# Fitting a helical minibinder to a Deinococcus NUDIX protein

A lone aspartate stands out at this site on a NUDIX domain-containing protein from Deinococcus: an acid on a helix, beside a surface of strands and loops. Facing it is our 94-residue minibinder.

Target sequence: MRQGAVHATGATVTRRVPRSDRPDKVLIYLVRGDRLLVFQRASGRKVRATLEVPKGGLRPMETAVQAAQRECLEESGLEALSLTPLHVWQFRPEGKKRTQTWQAFWGEAPLETLDAFVHGVTGEGKDHGRHFHFQFVPIEGLVLSPGHDEALQALRQQCTFP

Starting binder: HNMTKEEIEKQIDFLKEKKDIPLNKMESILDRLDDVLKDAIKDVRNSGLSGDEKEEEIHKIYFARMDDNLVIGAKFLPPIRELEYQISELEELL

A model of the two together, with the target as the first chain:
């Protein structure tokens, strides 16, 4: 068995009703035209993760949208002032027995966002001090990290821009 | 014909073996690119560039790898995820 099976062993997505009003993770899909802002982690000797969007958990007192705004700022440096709920789904990460509820938000990237940039992650967490490499990529044909693709279907339906 | 548990488990094993073909090919490519990335970063770190110039060159190397990952993912991941879906459907029968 070769290393890197994580890239290919995406978990099954379910659309079950969440047990609570609070998702386990929020994900932030920022668009510019027909492109999506994505990033790659630049840590370690092996760069095995597929492309990701900003994602994180909720603090005890946060609403989901507040967590999405905070995670977006911490992980990308961008102020996402107007996020719209996009999709909610169930996801079981590879090797885990527990299913998580993920909630996606979407919005337009701030006007002055560079086409490609590097951000040093802020805030408290395991990613603090790491650098994420961001760029806008075409949404058409895009494949993301496991679980992230479920929201792409919803995004394409919402974001048919001229 | 209703499949027995044993028949379902054998079909799952078959699909996993079928999935391994594109998965192993993709991972072989990624392993080689990991070595290229490591060597490129090492060369920049050992260069005579300033600290700021080294940081900029290392970022360019990571962006180039990101472009490669996008292309490789688009080629290999869809058939892998289709097989994972089929496996998951069978696992629900157990």
């Amino acid at each position: 068995m070769r290393q890197g099976a994580v890239h290919a062993t995406g978990a099954t997505v379910t659309r079950r009703v969440p047990r609570s009003d609070r998702p386990d993770k929020v994900l932030i899909y920022l668009v510019r035209g027909d492109r999506l802002l994505v990033f790659q982690r630049a840590s370690g000797r092996k760069v095995r993760a597929t492309l990701e969007v900003p994602k994180g958990g909720l603090r005890p007192m946060e609403t989901a949208v507040q967590a999405a705004q905070r995670e977006c700022l911490e992980e990308s440096g961008l102020e996402a002032l107007s996020l719209t709920p996009l999709h909610v789904w169930q996801f079981r990460p590879e090797g885990k027995k527990r299913t998580q509820t993920w909630q996606a938000f979407w919005g337009e990237a701030p006007l002055e966002t560079l086409d490609a940039f590097v951000h040093g992650v802020t805030g408290e967490g395991k990613d603090h001090g790491r650098h994420f490499h961001f760029q806008f990529v075409p949404i058409e044909g895009l494949v993301l990290s496991p679980g992230h693709d479920e929201a792409l279907q919803a995004l394409r339906q919402q974001c048919t821009f001229p | 014909h209703n499949m027995t548990k044993e028949e379902i488990e054998k079909q799952i094993d078959f699909l996993k073996e079928k999935k391994d073909i594109p998965l192993n090919k993709m991972e072989s490519i990624l392993d080689r690119l990991d070595d290229v990335l490591k060597d490129a970063i090492k060369d920049v770190r050992n260069s005579g560039l300033s600290g700021d110039e080294k940081e900029e060159e290392i970022h360019k190397i990571y962006f180039a790898r990101m472009d490669d990952n996008l292309v490789i993912g688009a080629k290999f991941l869809p058939p892998i995820r289709e097989l994972e879906y089929q496996i998951s459907e069978l696992e629900e029968l157990l």

Every structure and outcome here comes from a prediction model, and none has been tested experimentally.

At the start, the binder's second helix lays Y62, F63, M66 and L70 across the target's strands, while its R81 pairs with that aspartate, D149. From the first helix, D31 and D34 form salt bridges with target R48. Substitutions are always in the binder, and each mutant is built on and compared with the reference, the best design so far.

## 1. Position 81

R81K scores far below the reference. Lysine keeps the salt bridge to target D149 and the hydrogen bond to the L144 backbone, but packs against V143 instead of P146. Charge alone seems insufficient; arginine's reach and flat tip may matter.

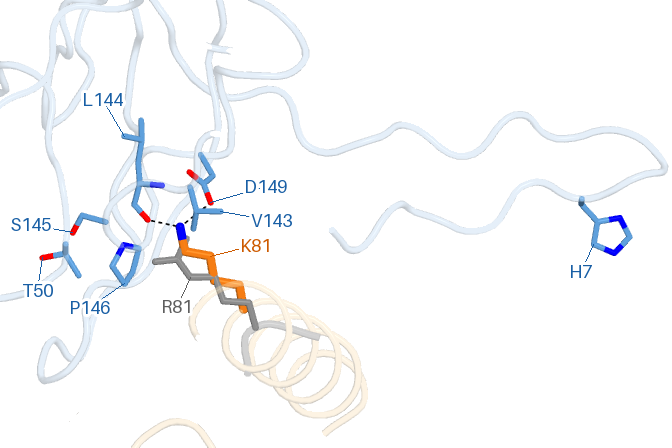
R81K near target L144, P146 and D149, with the old side chain gray, the new one orange and target residues blue. Throughout, dashed lines are the polar contacts of just the one model drawn; the text goes by what most predictions agree on, which may be fewer bonds.

## 2. Positions 59, 66 and 70

Together, H59Y, M66L and L70T underperform badly in silico. The model cannot place this mutant reliably. All three original residues touch the target, with M66 spread across its F39, Q40, L51 and their neighbours, so we cannot blame any one substitution.

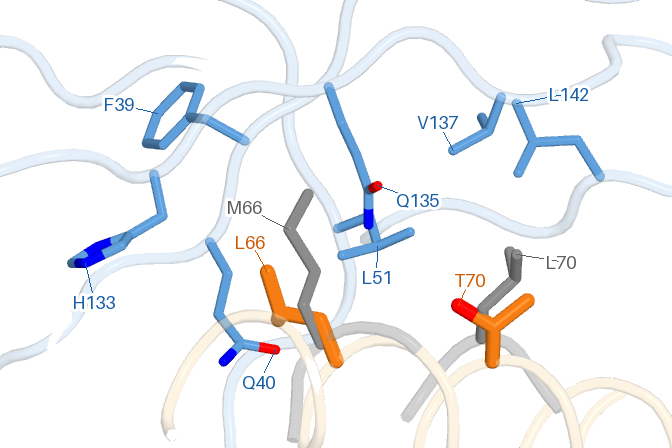
M66L and L70T, overlaid on the reference pose, near target F39, L51 and V137.

## 3. Positions 30, 65 and 88

The mutant with L30F, R65E and S88N comes out behind in the prediction. F30 gives up leucine's packing against target R48, E65 stays marginal, and N88 has no lasting contact. The binder shifts, its D34 losing target R48 as its D31 finds target K46.

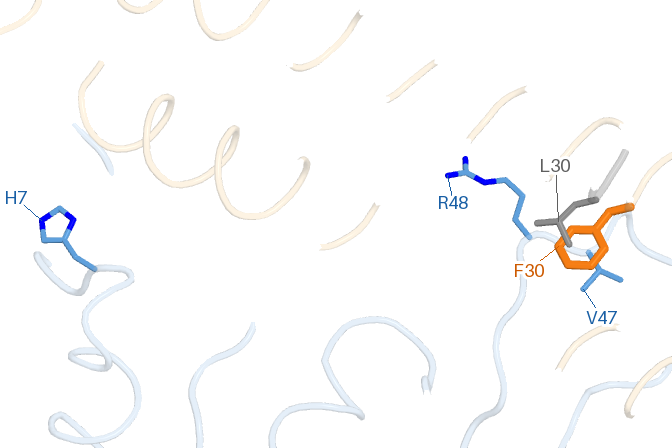
L30F beside target V47 and R48.

## 4. Position 70

L70W is a much poorer predicted binder. Tryptophan still touches target L51 but leaves V137 for P138 and L142. The ring is probably too bulky to sit where leucine does.

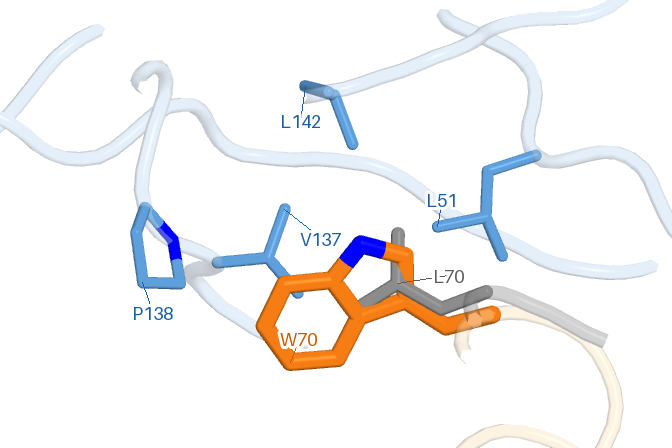
L70W among target L51, V137, P138 and L142.

## 5. Position 59

By the score, H59Q is greatly inferior. Glutamine keeps the packing on target V118 but loses the hydrogen bond to H133. The pose moves, separating binder M66 from target L51 and binder D34 from target R48. That bond may help anchor this particular arrangement.

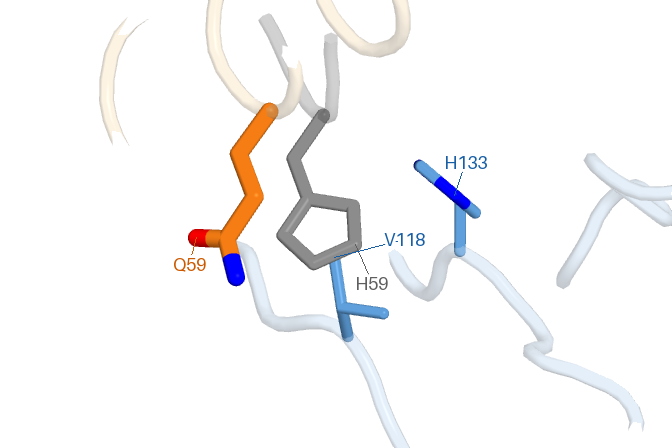
H59Q beside target V118 and H133.

## 6. Positions 26, 37 and 80

Combining M26Q, L37Q and I80V gives a mutant that scores below the reference. None of the original residues holds onto the target, and Q26 only grazes its A49, so contacts don't explain this. Losing hydrophobic bulk might loosen the binder's own fold.

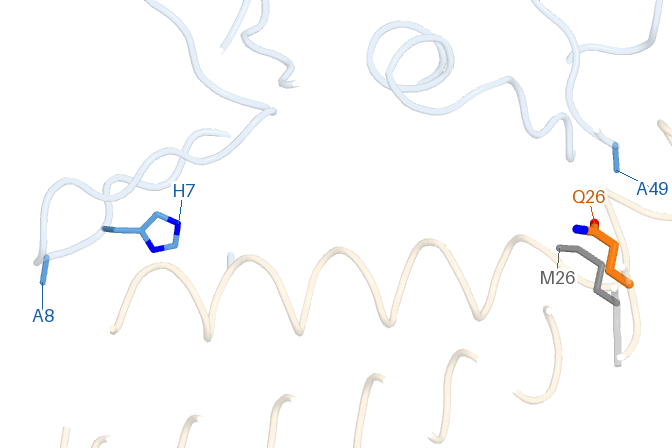
M26Q near target H7, A8 and A49.

## 7. Positions 62, 74 and 80

With Y62L, A74V and I80W, the design falls far behind in the prediction. No dependable pose emerges. The mutant removes a ring from target A42 and H133 and adds bulk at two other positions; either could be responsible.

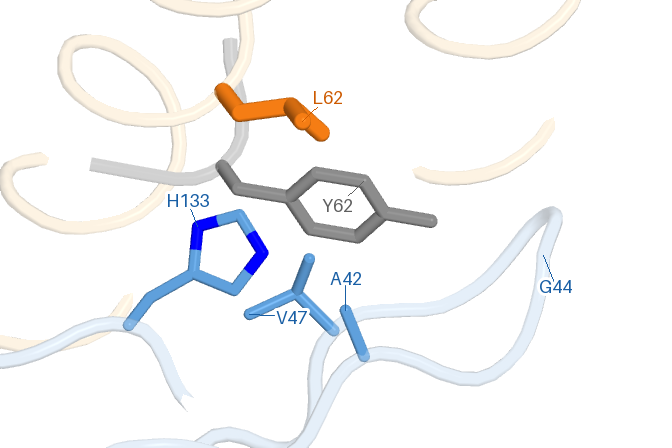
Y62L near target A42, V47 and H133.

## 8. Positions 25, 34 and 69

K25A, D34E and N69Q jointly score well below the reference. A25 remains out of contact, and Q69 preserves the hydrogen bond to target Q40. But the pose shifts, both salt bridges to target R48 disappear, and binder H59 loses its bond to target H133. A new hydrogen bond from binder R65 to the target's R41 backbone apparently cannot compensate.

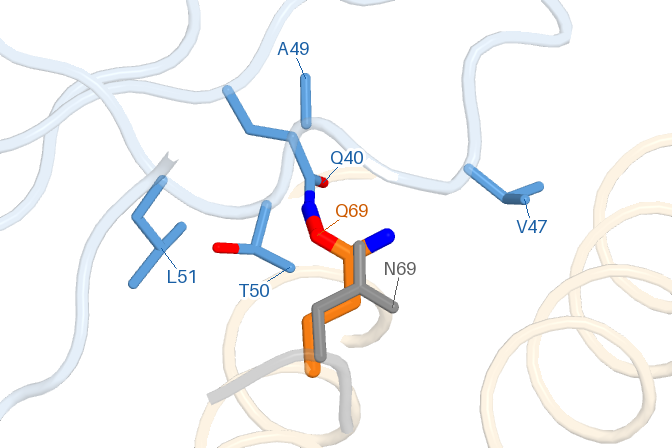
N69Q near target Q40, V47 and A49.

## 9. Positions 45, 70 and 73

The combination of R45E, L70V and G73N outperforms the reference in silico and replaces it. Binder residue 45, previously without a steady partner, now forms a salt bridge with the target's own R45. V70 keeps target L51 and V137, N73 brushes target T50, L51 and V143, and binder F63 gains a backbone hydrogen bond to target Q135. Charge reversal is an appealing explanation, although nothing here isolates it.

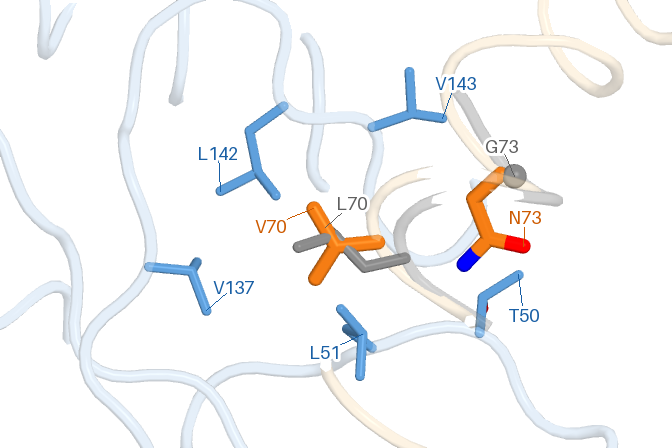
L70V and G73N near target T50, L51, V137 and V143.

## 10. Position 69

N69D is a better predicted binder and becomes the reference. Aspartate retains the hydrogen bond to target Q40 and adds packing against A49, which binder L30 now touches too. Other contacts trade places, and binder D34 loses a hydrogen bond to the target's V47 backbone. Plausibly, an acid suits the neighbourhood of this basic loop.

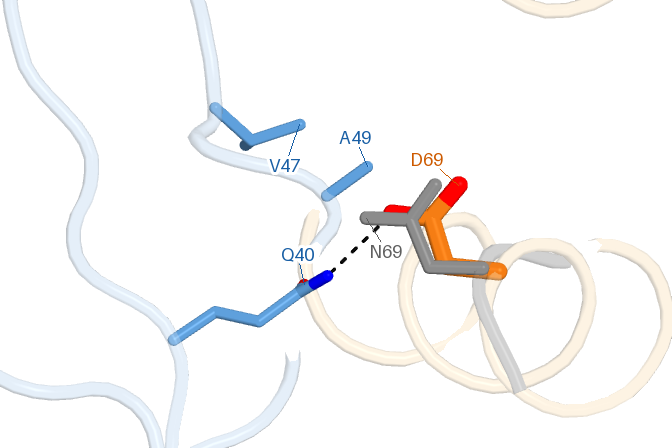
N69D beside target Q40, V47 and A49.

## 11. Position 59

H59D scores level with the reference and is not kept. Both residues pack on target V118. Unlike in mutant 5, the histidine here has no hydrogen bond to target H133 to lose, which may explain the tolerance.

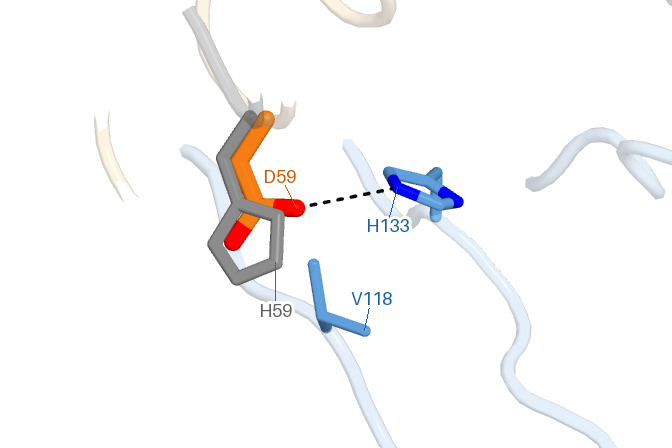
H59D beside target V118 and H133.

## 12. Positions 34, 41 and 78

The D34E, I41L and P78D mutant is far inferior by the score. Its placement is uncertain. D34 only skims target V47, whereas I41 packs on target R45 and P78 on target V143. An acid facing that valine looks unfavourable, but the causes are entangled.

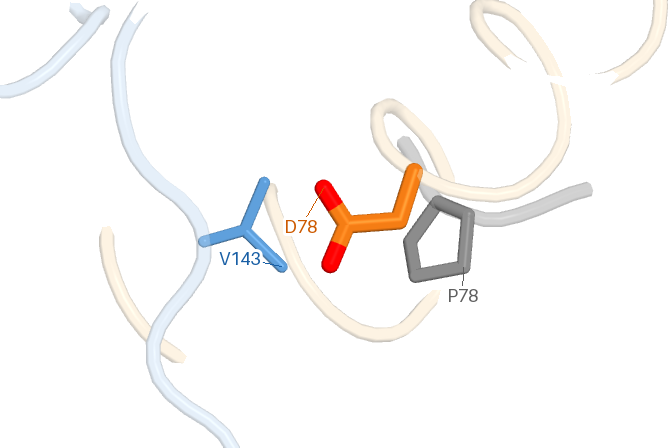
P78D, overlaid on the reference pose, beside target V143.

## 13. Positions 38, 65 and 92

K38F, R65V and E92D together underperform by a wide margin in silico. The model finds no convincing complex. In the reference, K38 and R65 lightly touch target R45 and V47, respectively, while E92 forms a salt bridge with target R92.

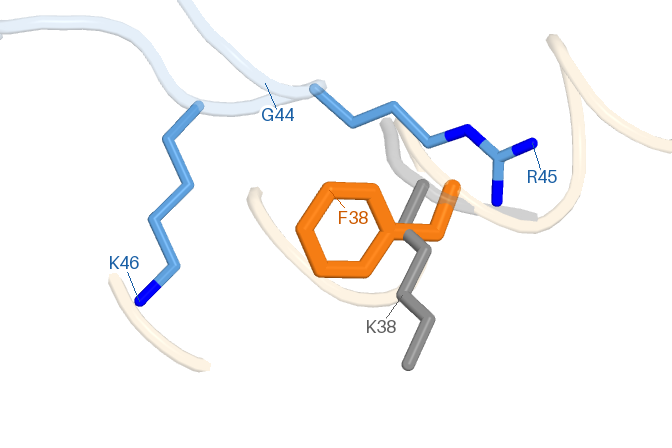
K38F, overlaid on the reference pose, near target G44, R45 and K46.

## 14. Position 92

E92D alone roughly ties in the prediction, so the reference stays. The shorter acid loses target R92, suggesting that this bridge is dispensable. Mutant 13's trouble therefore probably involves K38F, R65V or both.

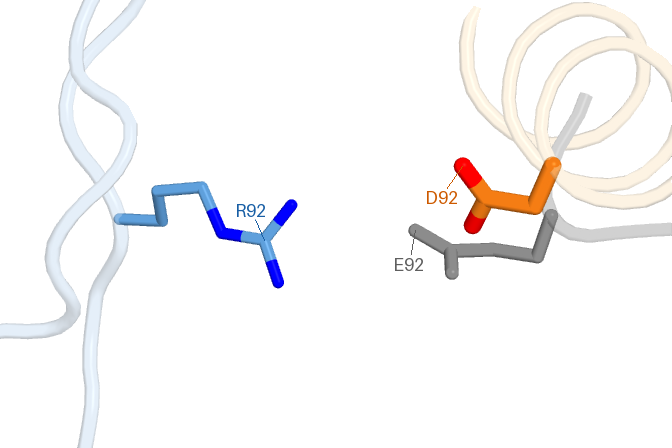
E92D near target R92.

## 15. Position 19

K19R leaves the score essentially unchanged and is not adopted. Neither side chain engages the target consistently, and the charge is conserved.

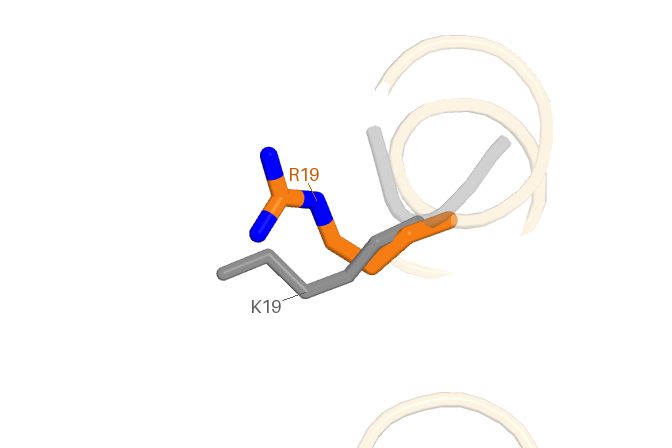
K19R, with no target residue close enough to draw.

## 16. Positions 59, 62 and 67

H59D, Y62F and D67P come out ahead in the prediction, and all three are carried forward. D59 still packs on target V118, and F62 keeps tyrosine's contacts with target A42, V47 and H133, so the hydroxyl seems unnecessary. P67 gives up a hydrogen bond to target Q135, while binder K42 gains packing on target R45. Since H59D alone is neutral, the gain probably involves the other substitutions, though the contacts offer no clear reason.

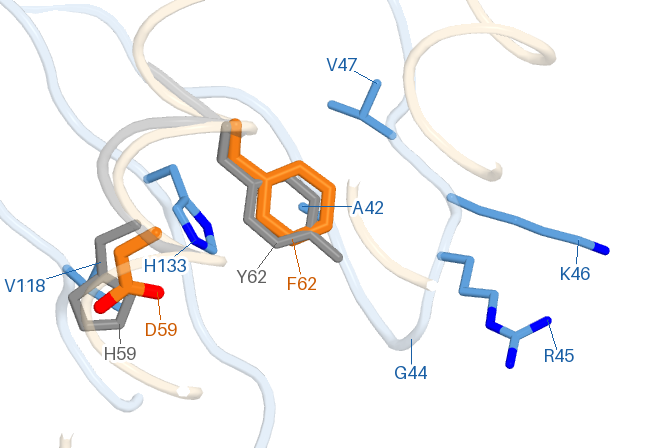
Y62F and H59D near target A42, V47, V118 and H133.

## 17. Position 45

E45Y is a far poorer predicted binder. Tyrosine cannot form the salt bridge to target R45, and the model no longer settles on a pose. This single substitution argues that the charge pair matters, although tyrosine's bulk could contribute.

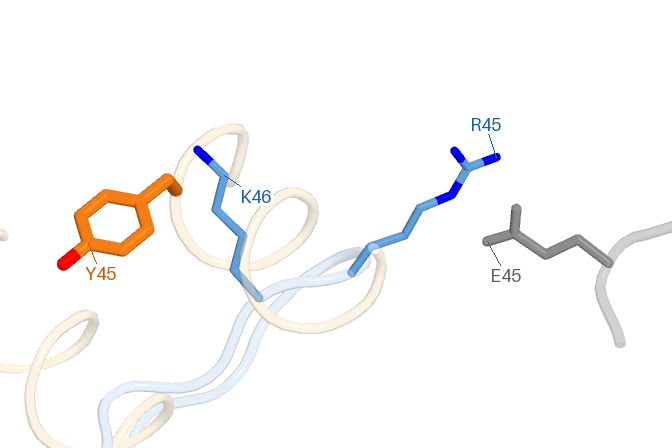
E45Y, overlaid on the reference pose, near target R45 and K46.

## What this target wants

The best design is mutant 16, carrying R45E, H59D, Y62F, D67P, N69D, L70V and G73N. It scores far above the start, with a confidently predicted interface.

Final binder: HNMTKEEIEKQIDFLKEKKDIPLNKMESILDRLDDVLKDAIKDVENSGLSGDEKEEEIDKIFFARMPDDVVINAKFLPPIRELEYQISELEELL

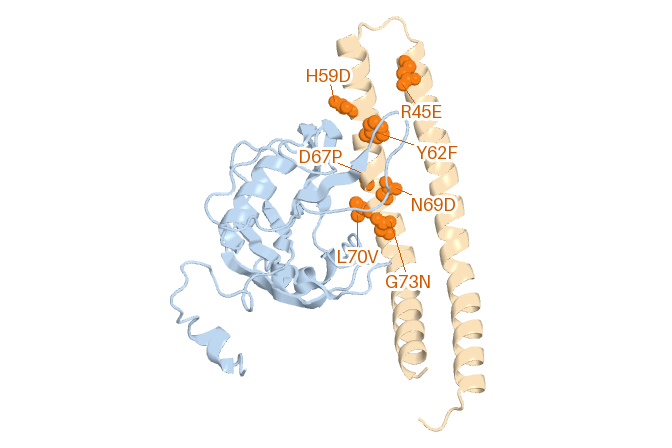
The final complex, with the target pale blue, the binder pale orange and side chains that differ from the start as orange spheres.

The predictions favor a hydrophobic stripe along the binder's second helix. F62 rests on target A42, V47 and H133; F63 on target A116 through V118; M66 on target F39, Q40, L51 and Q135; and a compact V70 on target L51 and V137. Binder L77 and P78 cover target V143. Several of these are supported by their contacts without being tested individually.

Around that stripe, the predictions favor well-placed polar partners. Binder position 45 prefers an acid facing target R45, against which binder K38, I41 and K42 also pack. Position 69 prefers aspartate beside target Q40, binder N73 hydrogen-bonds to the target's A49 backbone, and position 81 prefers arginine, reaching target L144, P146 and D149.

They argue against tryptophan at binder position 70, tyrosine at 45, lysine at 81 and, in the starting arrangement, glutamine at 59. Conservative swaps at 19 and 92 make little predicted difference, but stripping hydrophobic residues calls for caution even away from the interface.